A binder for this DUF4309 domain-containing protein, from Thermoactinomycetaceae, faces a problem of mixed chemistry. Greasy side chains, charges and backbone hydrogen-bonding groups lie close together, and a polar group pulled out of water generally needs a new partner.

Target: MKKLFTYSIILSTALTIAGCSSDKTPSVQANQPSQTSEQKEAASEPSTEVPTFDDNSLLTIKKLTESGKGFNSGEFGIGSSIEDIQKKWGKPSASPNSSSKDSTYTYNNKATEFKVTGGQITTISYYASDLIQFTSKDIISKLGEPTNKQESETKTMLTYQMGGYKVVFICQNNGSDEYKLQAIDVMK

Starting design, a 63-residue minibinder: DDDDDEYVTYDLNIFLVDKKGRSTRVHVDVEAKEGETVEVDAKGKRFRFVAKDSPFDFLRYKQ

All structures and binding effects here are computed, not measured. The binder's first two strands lie near target N108, E113, Y127 and S129, while a later loop and its last strand meet target S152–M157 and I170–A183. Each mutant is built on, and compared with, the baseline, the best design so far. Changes always refer to binder residues.

## Mutant 1: S23Q

Adding S23Q to the binder should make binding much weaker. The serine, in the second strand, rests against target Y127, and with glutamine no reliable complex is predicted. The longer side chain may not fit beside the ring.

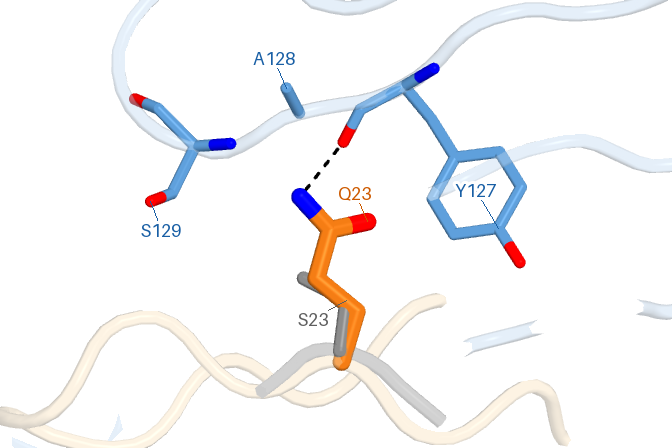
S23Q beside target Y127, A128 and S129, with the old side chain gray, the new one orange and target residues blue. Here and below, any dashes link polar atoms that lie close in one sampled model; a bond that most other predictions lack is treated as absent in the text.

## Mutant 2: R60Q

R60Q on the target: probable severe impairment. This last-strand arginine lies against target I132 and hydrogen-bonds to the backbone and side chain of target Q182. The mutant has no dependable placement, perhaps because glutamine is too short to serve both residues.

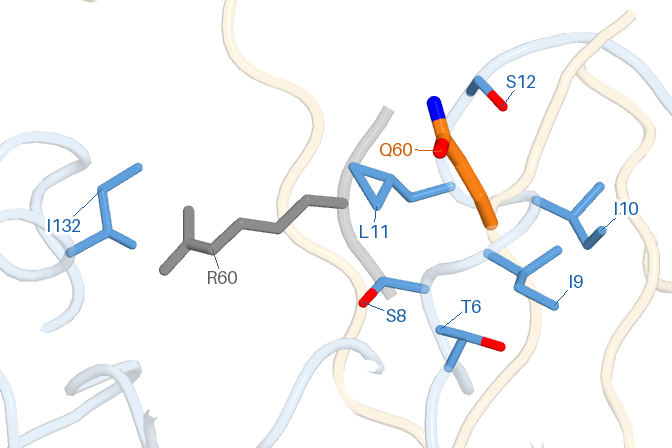
R60Q laid onto the earlier pose, near target I10, L11 and I132.

## Mutant 3: F15Y

Should F15Y be made, recognition of the target is expected to deteriorate. The first-strand phenylalanine leans on target Y127. In a different pose, tyrosine keeps that contact, adds target S8 and I10, and pairs its backbone with target I9 and L11. Extra contacts need not mean a better complex.

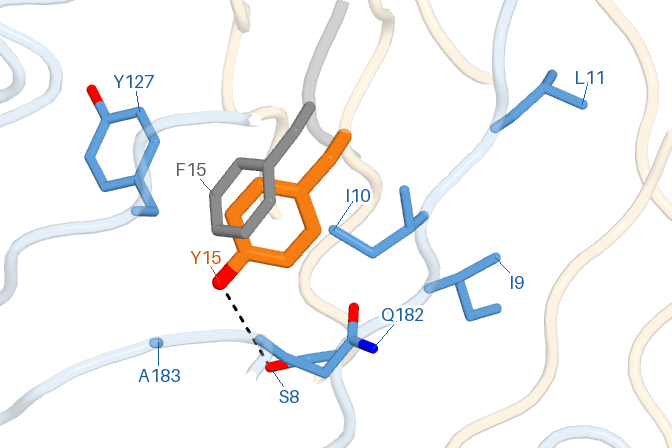
F15Y with target S8, I9, I10, L11 and Y127.

## Mutant 4: R25N

Adding R25N should weaken binding greatly. From the second strand, arginine forms a salt bridge with target E113, hydrogen-bonds to target S125 and lies on target Y127, while its backbone bonds to target N108. Asparagine, short and polar, yields no credible complex, though that cannot tell us which interaction matters.

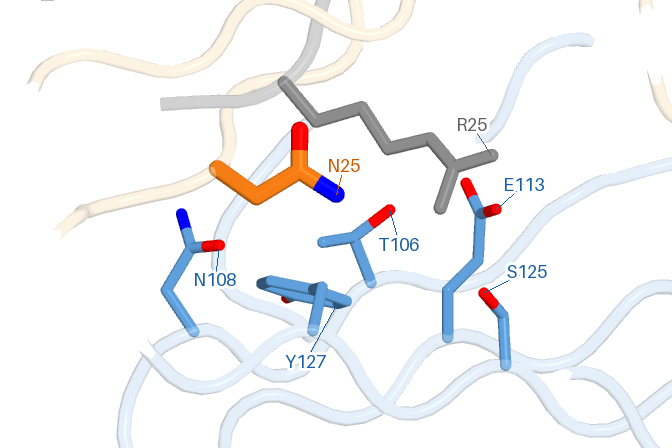
R25N with target N108, E113, S125 and Y127.

## Mutant 5: V28S

V28S on the target: probable heavy impairment. This second-strand valine has no lasting target contact in the baseline, yet the mutant finds no reliable pose. The contacts do not explain this, but valine favors strands and may support the binder's fold.

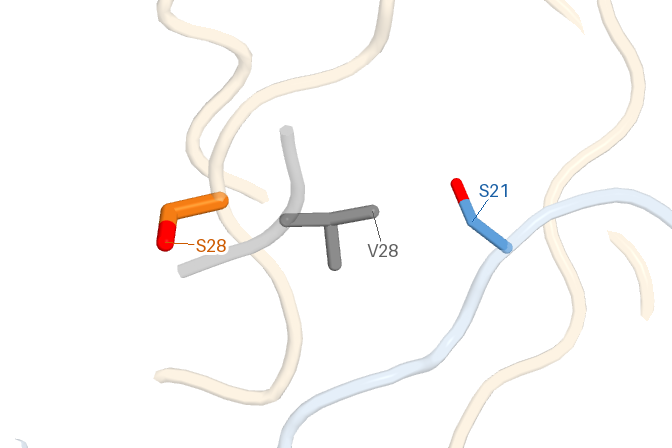
V28S laid onto the earlier pose, near target S21.

## Mutant 6: D57Y

Should D57Y be made, recognition is predicted to improve. The last-strand aspartate touches target Y7, forms a salt bridge with target K155 and hydrogen-bonds to target Q172. As the pose shifts, tyrosine trades these for packing against target T154 and Q172. A broad ring may suit this surface better than a charge that is costly to dehydrate. This mutant becomes the baseline.

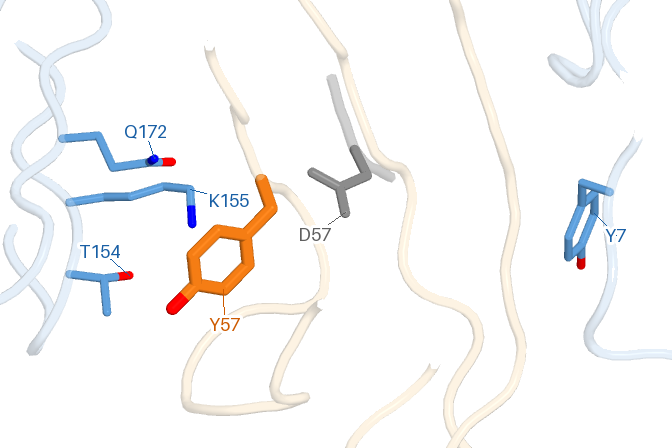
D57Y with target Y7, T154, K155 and Q172.

## Mutant 7: D41E/K43E/F58Q

Adding D41E/K43E/F58Q should make binding far weaker. Position 41 has no steady contact either way, and position 43 loses only a brush with target T13. The last-strand F58 sits on target I170, Q172, Q182 and A183 and bonds to Q172 through its backbone, whereas glutamine merely grazes Q182 in a shifted pose. Losing the ring is the likeliest cause, although it is not isolated.

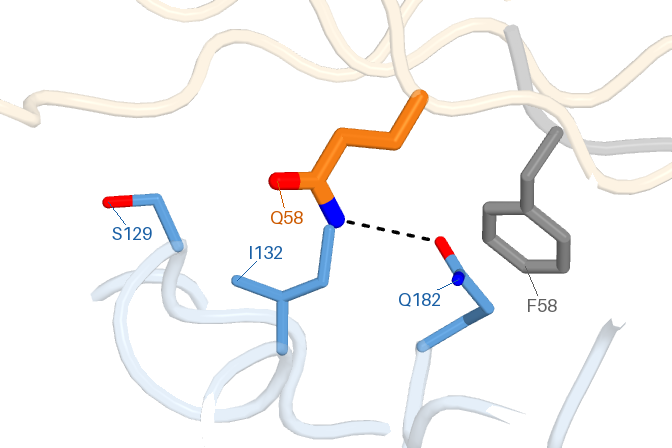
F58Q near target S129, I132 and Q182, with the old binder laid onto the new pose.

## Mutant 8: H27K

H27K on the target: probable impairment. The second-strand histidine packs against target E113 and hydrogen-bonds to it. Lysine substitutes a salt bridge, and the pose shifts. A flexible charge apparently does not repay the loss of a compact ring.

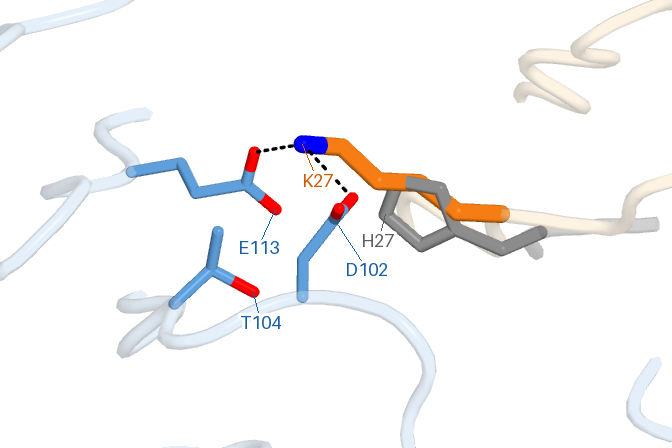
H27K near target D102, T104 and E113, with the old binder laid onto the new pose.

## Mutant 9: D2S/N13S/R22N

Should D2S/N13S/R22N be made, recognition is expected to improve. None of the old residues, in the opening loop and first two strands, holds a steady target contact. Afterward the pose shifts and only N22 brushes the target, at T48. These contacts explain little, and no single change can take credit. All three join D57Y in the baseline.

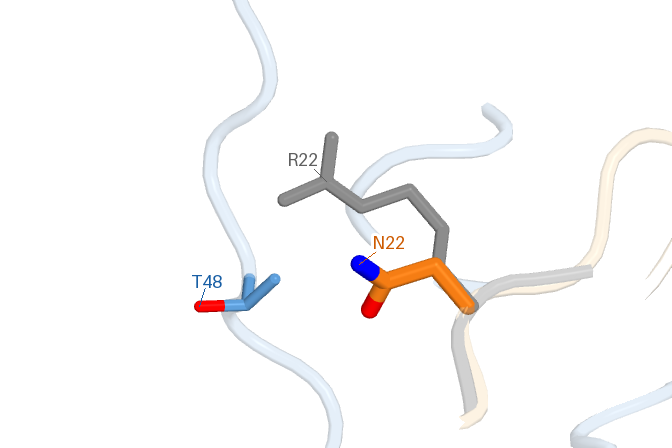
R22N near target T48, with the old binder laid onto the new pose.

## Mutant 10: R25P/F56Y/F58Y

Adding R25P/F56Y/F58Y should weaken binding sharply. Binder R25 bonds through its backbone to target N108, F56 lies on target I10, K155 and M157, and F58 covers the patch around target I170. The mutant gives no trustworthy pose. Proline lacks a backbone NH and disrupts strands, and the tyrosines bring hydroxyls to partly greasy surfaces, so any of them could be responsible.

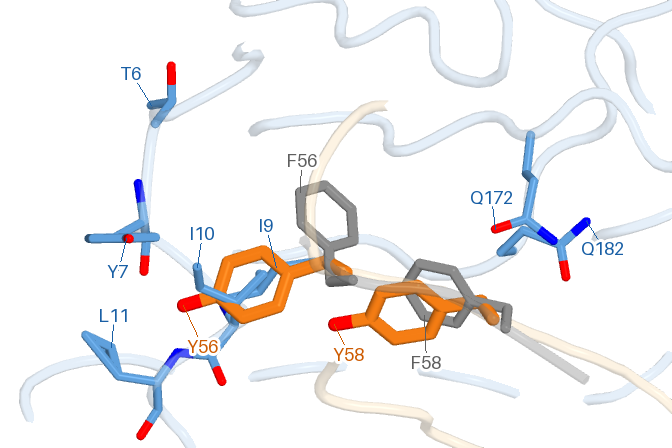
F56Y and F58Y laid onto the earlier pose, near target I10, Q172 and Q182.

## Mutant 11: D53T

D53T on the target: probable major impairment. This loop aspartate hydrogen-bonds to target S152 and T154 and to the backbone of target E153 and T154. Threonine only skims E153, in a different pose. The carboxylate's bonding network seems to outweigh any repulsion from the nearby glutamate.

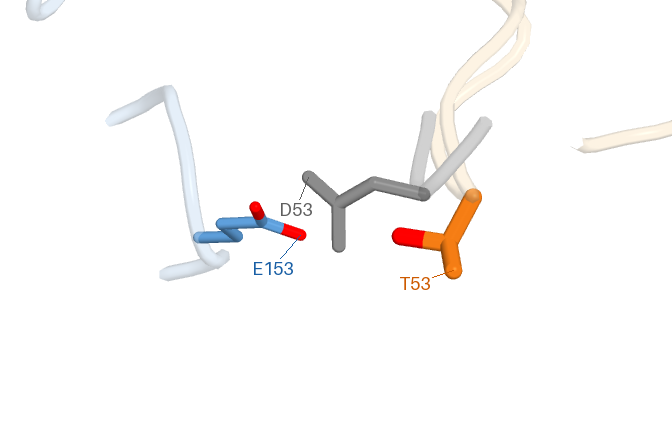
D53T near target E153, with the old binder laid onto the new pose.

## Mutant 12: R25I

Should R25I be made, recognition is predicted to continue about unaltered. In a different pose, isoleucine keeps the backbone bond to target N108 and the packing on target Y127, but loses arginine's links to target E113 and S125. The salt bridge thus looks dispensable. Nonpolar bulk on an intact strand may be what asparagine failed to supply. The baseline keeps arginine.

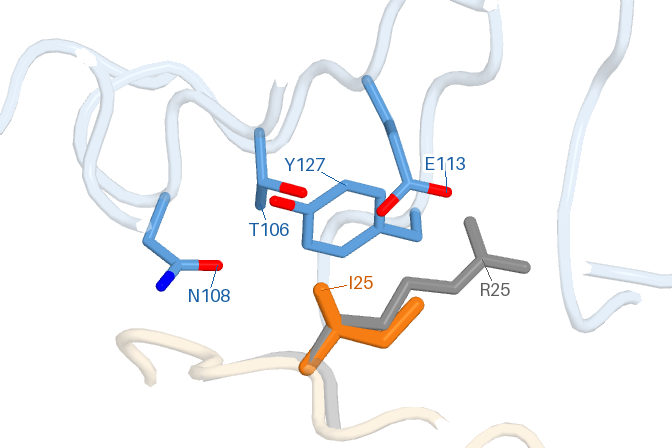
R25I near target N108, E113 and Y127, with the old binder laid onto the new pose.

## Mutant 13: R60L

Adding R60L should make binding weaker. Arginine packs on target I132 and hydrogen-bonds to target Q182, while leucine scarcely reaches either. The pose shifts, parting binder Y57 from target T154 and binder F58 from target K155. Together with R60Q, this suggests a need for both length and a polar tip.

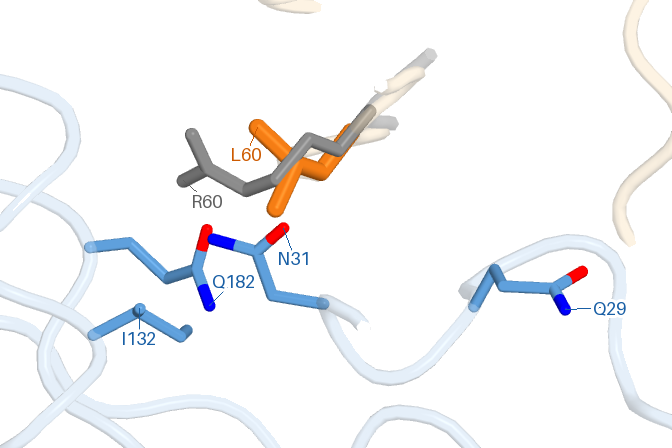
R60L near target I132 and Q182, with the old binder laid onto the new pose.

## Mutant 14: H27A/S54A/F58R

H27A/S54A/F58R on the target: probable severe impairment. The changes remove the ring that bonds to target E113, trim a loop serine touching target K155, and put a charge where phenylalanine meets target I170 and A183. No reliable complex emerges, and the blame cannot be divided.

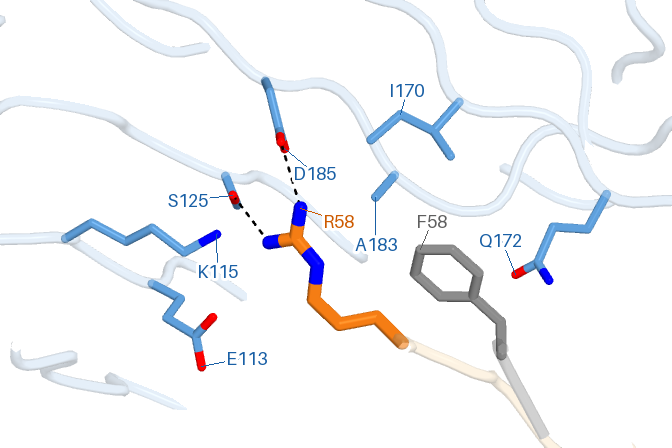
F58R with target I170, Q172, A183 and D185.

## Mutant 15: F58M

Should F58M be made, recognition is expected to deteriorate. Methionine retains the packing on target I170, Q182 and A183 and the backbone bond to target Q172, but loses packing on target K155 and Q172. The pose shifts, and binder F56 leaves target M157. Hydrophobicity alone seems insufficient, and the ring's flat shape probably matters.

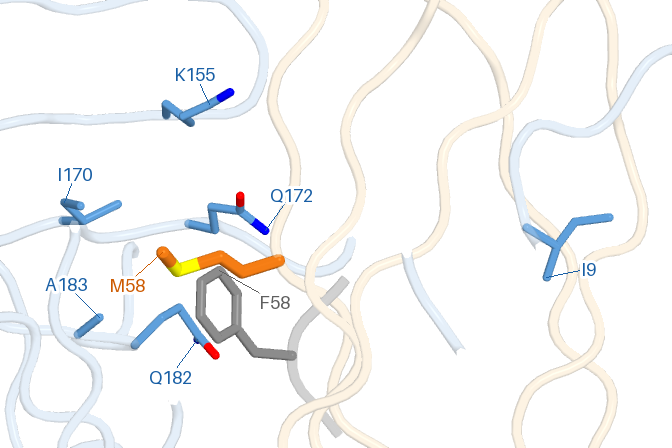
F58M with target K155, I170, Q172, Q182 and A183.

## Mutant 16: K52L

Adding K52L should make binding much weaker. The loop lysine packs on target E153 and forms a salt bridge with it, whereas leucine rests on target T154. In the shifted pose, binder Y57 gains packing on target Q172, but binder D53 loses packing on target S152. The lysine may offset the like charges of binder D53 and target E153.

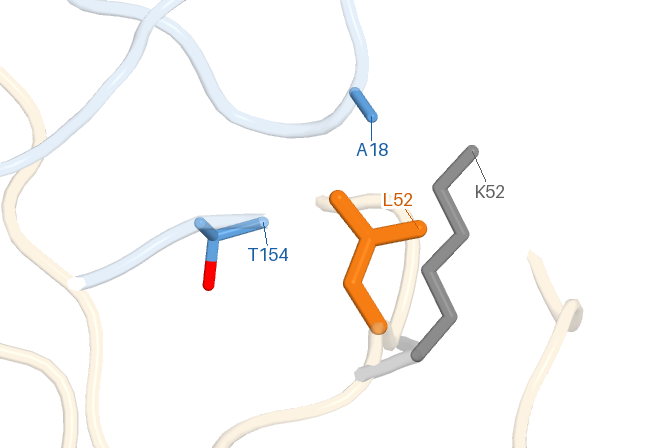
K52L near target A18 and T154, with the old binder laid onto the new pose.

## What the target wants

The best design is mutant 9, carrying D2S/N13S/R22N/D57Y. It is predicted to bind far better than the start, with a confidently modelled interface.

Final design: DSDDDEYVTYDLSIFLVDKKGNSTRVHVDVEAKEGETVEVDAKGKRFRFVAKDSPFYFLRYKQ

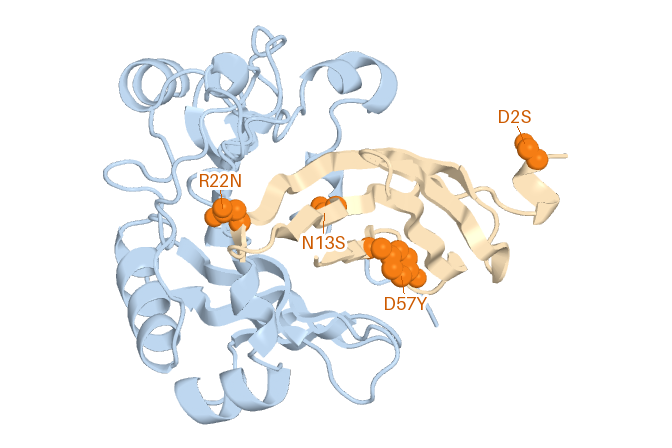
The final complex, with the target pale blue, the binder pale orange and side chains that differ from the start as orange spheres.

On the binder's last strand, the predictions favor tyrosine over aspartate at 57, phenylalanine at 58 against target I170 and A183, and arginine at 60 reaching target I132 and Q182. Binder F56 also packs here but is never varied alone. In the preceding loop, they favor lysine at 52 for target E153 and aspartate at 53 for target S152 and T154.

Around target Y127, they favor phenylalanine at binder position 15, a small serine at 23, and arginine or isoleucine at 25. Histidine at 27 suits target E113, and valine is worth keeping at 28, where it meets target I17 in the final model.

The predictions argue against enlarging binder S23, putting short polar residues at 25 or 28, shortening R60, replacing the F58 ring or stripping the charges from 52 and 53. Salt bridges need judging one by one, since the favored chemistry keeps one at 52, can spare one at 25 and gives one up at 57.